# Fitting a nanobody to a bacterial acylphosphatase

This site on acylphosphatase mixes exposed hydrophobic side chains with acidic and basic ones, across a helix, several strands and nearby loops. A nanobody has to cover the greasy parts without leaving charges or backbone polar groups buried and unpaired. All structures and binding outcomes here came from computed predictions, and none was measured.

Target sequence: MRDRAARRGLISGRVQGVYYRESTRQQAQRLGVTGWVRNLADGRVECHLEGSVEALTHMERWLWQGPTAAQVTGVVLEEVACEGLTDFQVRRKDA

Starting nanobody (VHH): EVQLVESGGGLVQPGGSLTLSCAASGFTVSSATMAWYRQAPGKKRELVAYIGRSGRTLYMKSVKGRFTISRDNAKNSVYLQMNSLRAEDTAVYYCAAARFTSPETYWGQGTLVTVSS

Numbering runs sequentially along each chain rather than by an antibody scheme. Each mutant was made from, and compared with, the current lead, meaning the best design up to that point.

## R99Q

Binder Arg99, in CDR3, hydrogen-bonded through its backbone to target Arg44. With glutamine there, predicted binding held about steady, and the starting design remained the lead. The backbone bond survived, although binder Ala98 lost contact with target Gly74. A main-chain interaction can outlast a side-chain swap, which probably explains the tolerance.

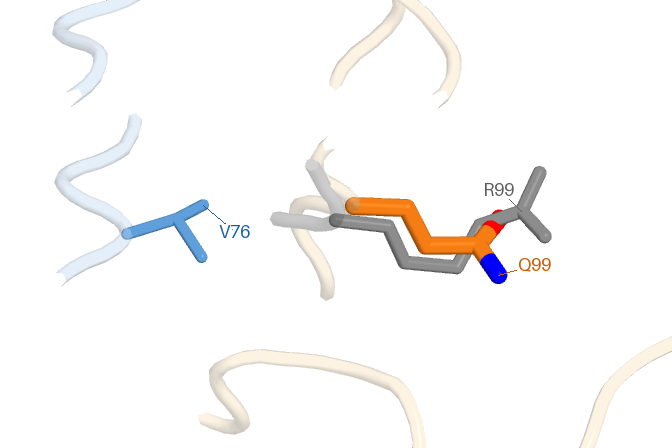
R99Q near target Val76, with the old side chain in gray, the new one in orange and target residues in blue. Here and below, any dashes link polar atoms that lie close in one sampled model; only those that persist from model to model count as bonds in the text.

## P103N

Binder Pro103, also in CDR3, rested against target Asp42 and Arg44. The asparagine mutant was expected to bind less tightly than the current lead and was dropped. It could not be placed reliably on the target, so its contacts are unknown. Losing proline's rigidity may have loosened the loop.

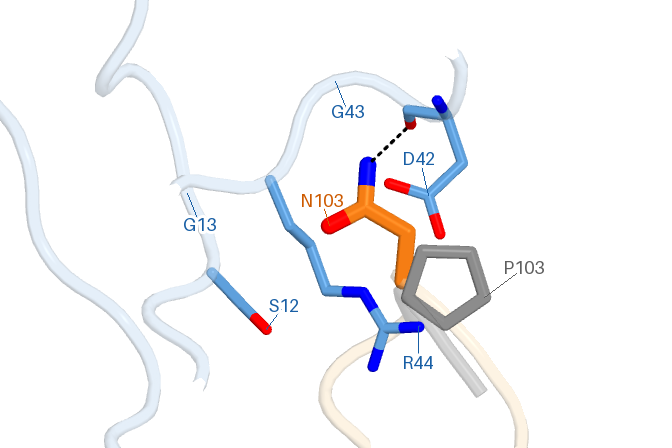
P103N beside target Ser12, Asp42 and Arg44.

## T33E

In CDR1, binder Thr33 touched target Trp64 and Val75 and hydrogen-bonded to the Val75 backbone. Introducing glutamate sharply lowered the predicted affinity, so threonine stayed. No dependable binding geometry emerged. A longer, charged side chain is plausibly hard to accommodate where a small one met both hydrophobic surface and backbone.

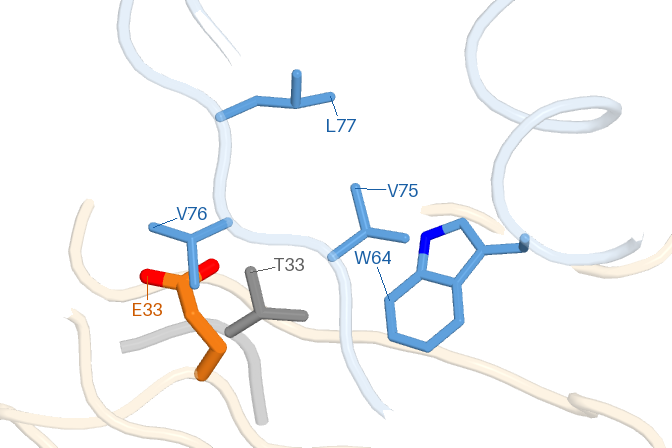
T33E with target Trp64, Val75, Val76 and Leu77.

## Y50R

Binder Tyr50, in CDR2, lay against Glu60 and Trp64 of the target helix and hydrogen-bonded to Glu60. Computed binding strength for the arginine mutant seemed lower than for the current lead, and it was set aside. Its placement was uncertain. Arginine could in principle pair with the glutamate, but it may be a poor substitute for an aromatic ring beside tryptophan.

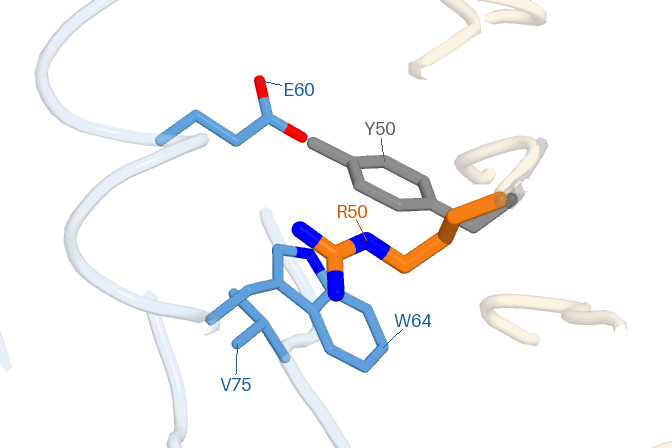
Y50R laid onto the earlier design's pose, with target Glu60, Trp64 and Val75.

## P103Y

This mutation put tyrosine in place of binder Pro103, the neighbor of target Asp42 and Arg44. Modelled binding stayed roughly unchanged, and the current lead was kept.

The binder shifted, however. Tyr103 met target Leu10, Leu40 and Glu46, hydrogen-bonded to Arg38 and Glu46, and bonded through its backbone to Arg44. Binder Ala98 gained contact with target Val76, and binder Phe100 with target Arg8. Meanwhile, binder Thr33 lost target Trp64 and its bond to the Val75 backbone, and binder Tyr37 switched its hydrogen bond from the backbone of target Thr73 to that of Val75. The gains and losses may have cancelled.

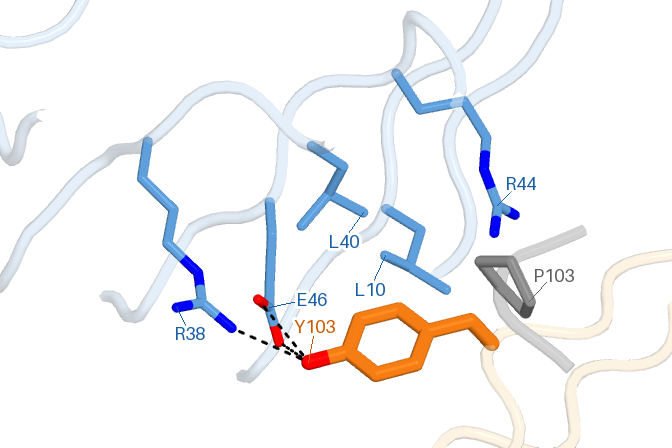
P103Y with the old binder laid onto the new pose, showing target Leu10, Arg38, Leu40, Arg44 and Glu46.

## R56Y

Binder Arg56, in CDR2, formed salt bridges with target Glu60 and Glu79 while touching the like-charged target Arg7. The tyrosine mutant was predicted to bind less tightly than the current lead and was not kept. Its pose was too uncertain to interpret, but a neutral ring cannot form salt bridges, which was the likely cost.

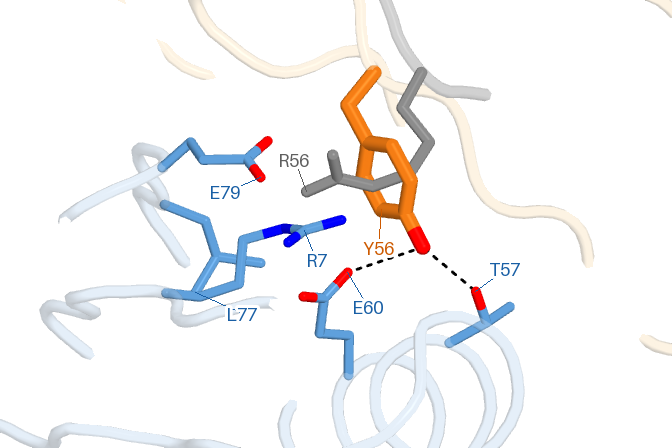
R56Y among target Arg7, Glu60, Leu77 and Glu79.

## F100W

Binder Phe100, in CDR3, covered target strand residues Leu10, Val76, Leu77 and Glu78, with a backbone hydrogen bond to Arg44. Introducing tryptophan raised the predicted affinity, and this mutant became the current lead.

Trp100 kept the backbone bond and touched target Arg8, Leu10, Val76 and Glu78, though not Leu77 in this model. The larger ring probably spanned this surface better, since the aliphatic stems of arginine and glutamate can extend a hydrophobic patch.

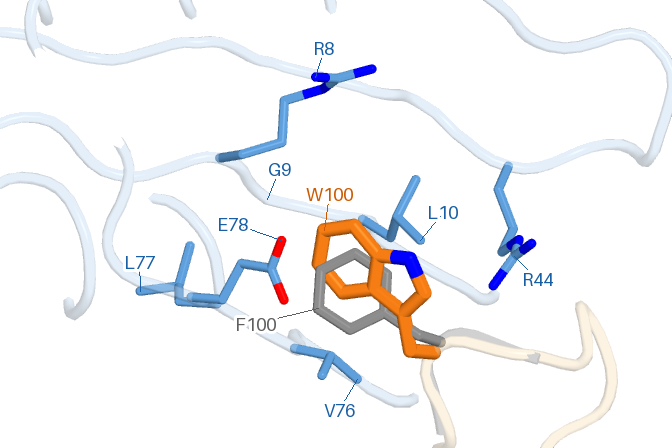
F100W with target Arg8, Leu10, Arg44, Val76, Leu77 and Glu78.

## Y50T

In the F100W lead, binder Tyr50 hydrogen-bonded to target Glu60 and Trp64 and leaned on Trp64. Predicted binding strength with threonine appeared far lower than for the current lead, so tyrosine stayed. The mutant had no trustworthy pose. Threonine retains a hydroxyl, but presumably lacks the reach to use it here, as well as the ring's broad surface.

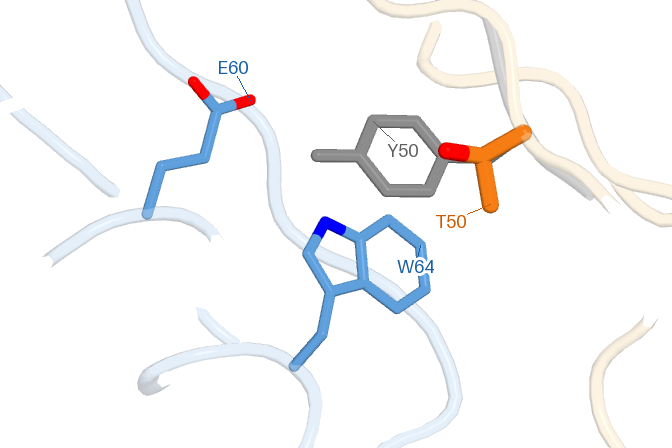
Y50T laid onto the earlier design's pose, beside target Glu60 and Trp64.

## S102Y

Binder Ser102, in CDR3, engaged target Arg44 through a backbone hydrogen bond. With tyrosine there, computed binding deteriorated relative to the current lead, and serine was retained. The bond persisted, and new ones appeared from the backbones of binder Tyr59 and Pro103 to target Arg61 and Ser12, respectively. These contacts do not explain the decline.

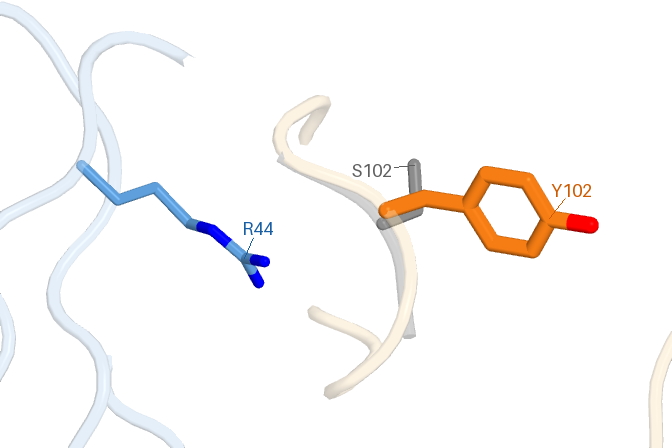
S102Y next to target Arg44.

## R56F

In the current lead, binder Arg56 paired with target Glu60 and sat near target Arg7. The phenylalanine mutant was expected to bind less tightly and was discarded.

Phe56 lay against target Arg7, with no salt bridge. Binder Thr33, Tyr37 and Tyr50 gained contacts with target Val76, Trp64 and Leu77, respectively. However, Thr33 lost target Trp64 and its bond to the Val75 backbone, and Tyr50 lost its bond to target Glu60. The added packing apparently did not repay the lost polar interactions.

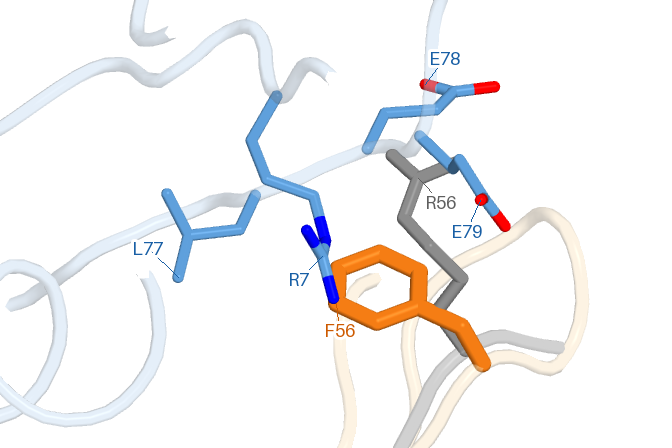
R56F with the old binder laid onto the new pose, showing target Arg7, Leu77, Glu78 and Glu79.

## R56T

Here a small polar residue replaced binder Arg56, the partner of target Glu60 and neighbor of target Arg7. Introducing threonine lowered the modelled affinity, leaving the lead unchanged. Thr56 made no consistent target contact, although binder Tyr37 picked up target Trp64. Relief from the nearby positive charge seems to have been worth less than the salt bridge.

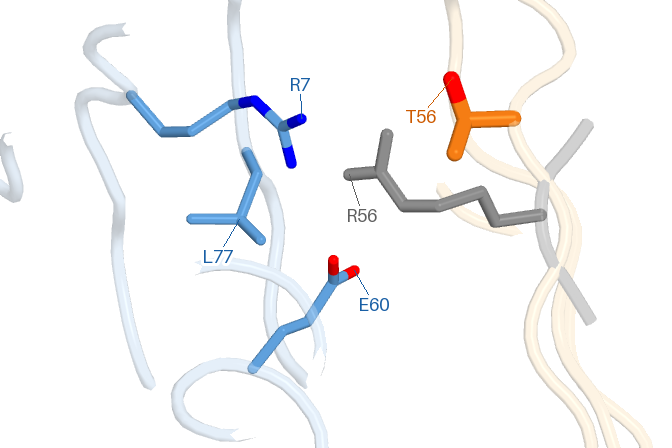
R56T with target Arg7, Glu60 and Leu77.

## L58Y

Binder Leu58, in CDR2, sat against Arg61 of the target helix. Computed binding strength for the tyrosine mutant seemed higher than for the current lead, so F100W+L58Y was carried forward.

Tyr58 still contacted target Arg61, and binder Arg56 regained its salt bridge with target Glu79. An aromatic face suits arginine's flat, cationic end, so better packing or a cation–π interaction may have helped, along with the restored bridge.

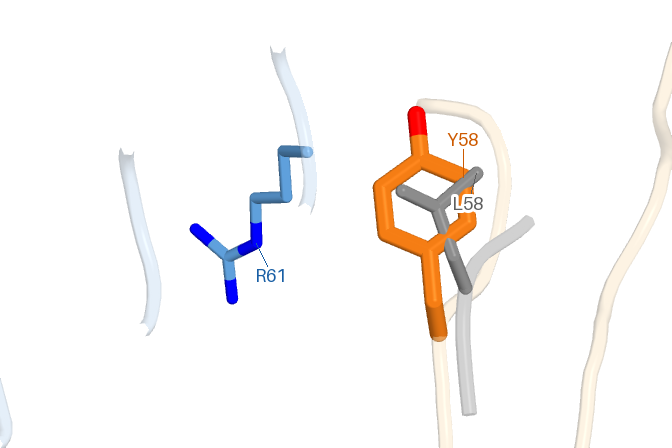
L58Y beside target Arg61.

## P103N on F100W+L58Y

Binder Pro103 still rested against target Asp42 and Arg44. In this background, the asparagine mutant was predicted to bind less tightly than the current lead and was dropped. Asn103 kept both contacts and added a hydrogen bond to the backbone of target Asp42. The contacts alone do not account for the loss, though greater loop flexibility might.

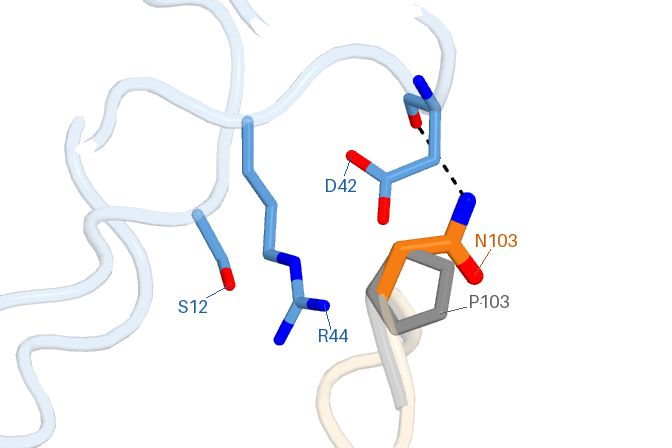
P103N with target Ser12, Asp42 and Arg44.

## P103K

Lysine was also tried in place of binder Pro103, next to target Asp42 and Arg44. Introducing it reduced the computed affinity, and proline stayed. Lys103 touched both residues without forming a salt bridge to the aspartate, and binder Arg99 lost its backbone bond to target Arg44. Proline may help shape this loop, with tyrosine having compensated for its removal through a different set of contacts.

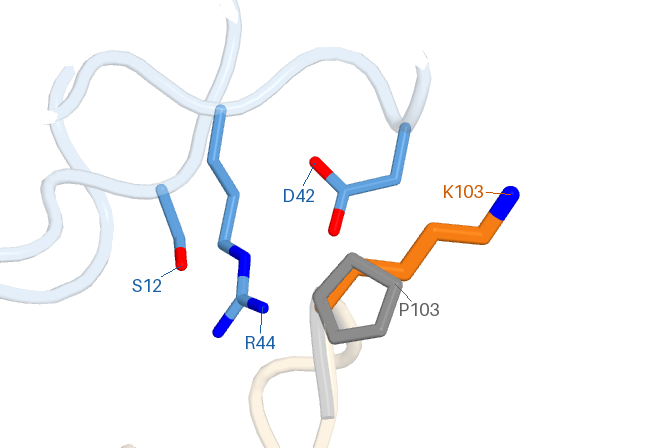
P103K near target Ser12, Asp42 and Arg44.

## Y50I

In the current lead, binder Tyr50 contacted target Glu60 and Trp64 and hydrogen-bonded to Glu60. With isoleucine, predicted binding deteriorated severely, and the mutation was not kept.

Ile50 still touched target Trp64 but no longer Glu60. Binder Arg56 lost its bridge to target Glu79, and binder framework Lys64 was no longer near the like-charged target Arg61. Taken with the arginine and threonine mutants, this suggests that the position needs both a ring and a far-reaching hydrogen-bonding group.

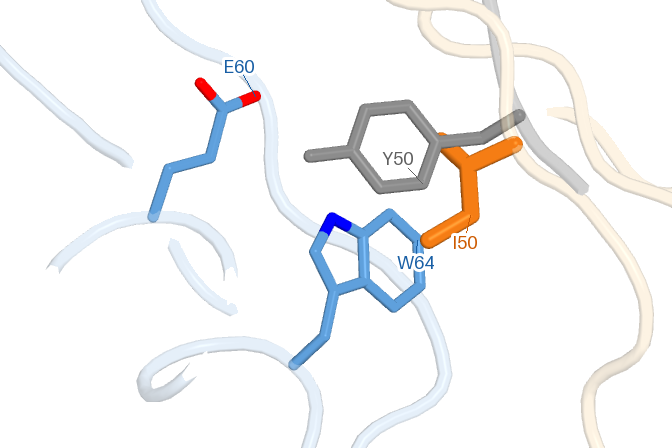
Y50I beside target Glu60 and Trp64.

## R56Y on F100W+L58Y

Binder Arg56 now bridged to target Glu60 and Glu79, still close to target Arg7. Modelled binding strength for the tyrosine mutant appeared far lower than for the current lead, so arginine remained. Tyr56 only grazed target Arg7 and Glu60. As with the other neutral replacements, lost charge pairing was the likeliest cause.

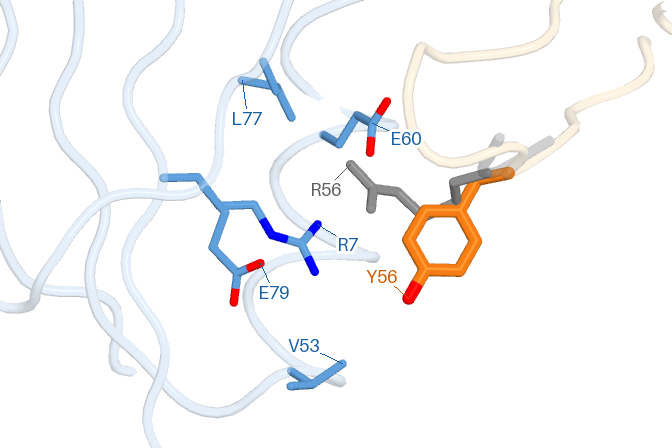
R56Y among target Arg7, Val53, Glu60, Leu77 and Glu79.

## What this target wants from a binder

The best design overall was F100W+L58Y. Its predicted binding was far better than that of the starting nanobody, with moderate confidence in the modelled interface.

Final sequence: EVQLVESGGGLVQPGGSLTLSCAASGFTVSSATMAWYRQAPGKKRELVAYIGRSGRTYYMKSVKGRFTISRDNAKNSVYLQMNSLRAEDTAVYYCAAARWTSPETYWGQGTLVTVSS

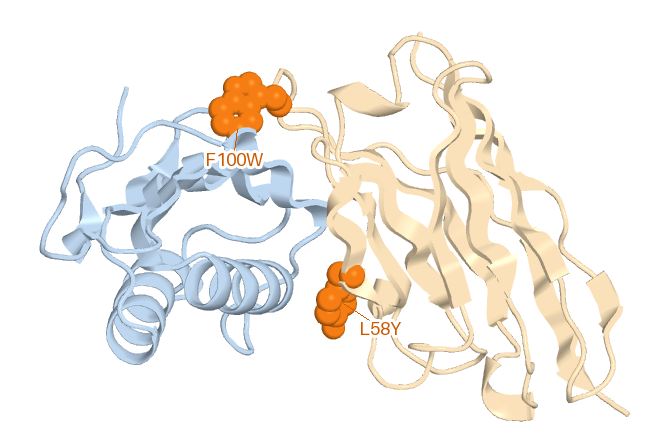
The whole final complex, with the target in pale blue, the binder in pale orange and the F100W+L58Y side chains as orange spheres.

Along the target helix, the predictions favored binder Tyr50 against Glu60 and Trp64, and binder Tyr58 against Arg61. They also favored binder Arg56 pairing with target Glu60 and Glu79, despite the nearby target Arg7. Small, polar Thr33 suited the binder position facing target Trp64 and the Val75 backbone.

Over the strands, they favored a large aromatic, binder Trp100, on the patch around target Leu10 and Val76. The CDR3 backbone at positions 99, 100 and 102 bonded to target Arg44, plausibly helped by binder Pro103. Binder Arg53 paired with target Glu78, and binder Tyr37, Thr105 and Trp107 met target Thr73, but these positions were not varied.

The predictions disfavored glutamate at binder position 33, nonaromatic replacements at 50, neutral ones at 56, tyrosine at 102, and asparagine or lysine at 103. Both gains came from enlarging a hydrophobic side chain already in contact with the target into a broader aromatic one, while preserving the interface's salt bridges.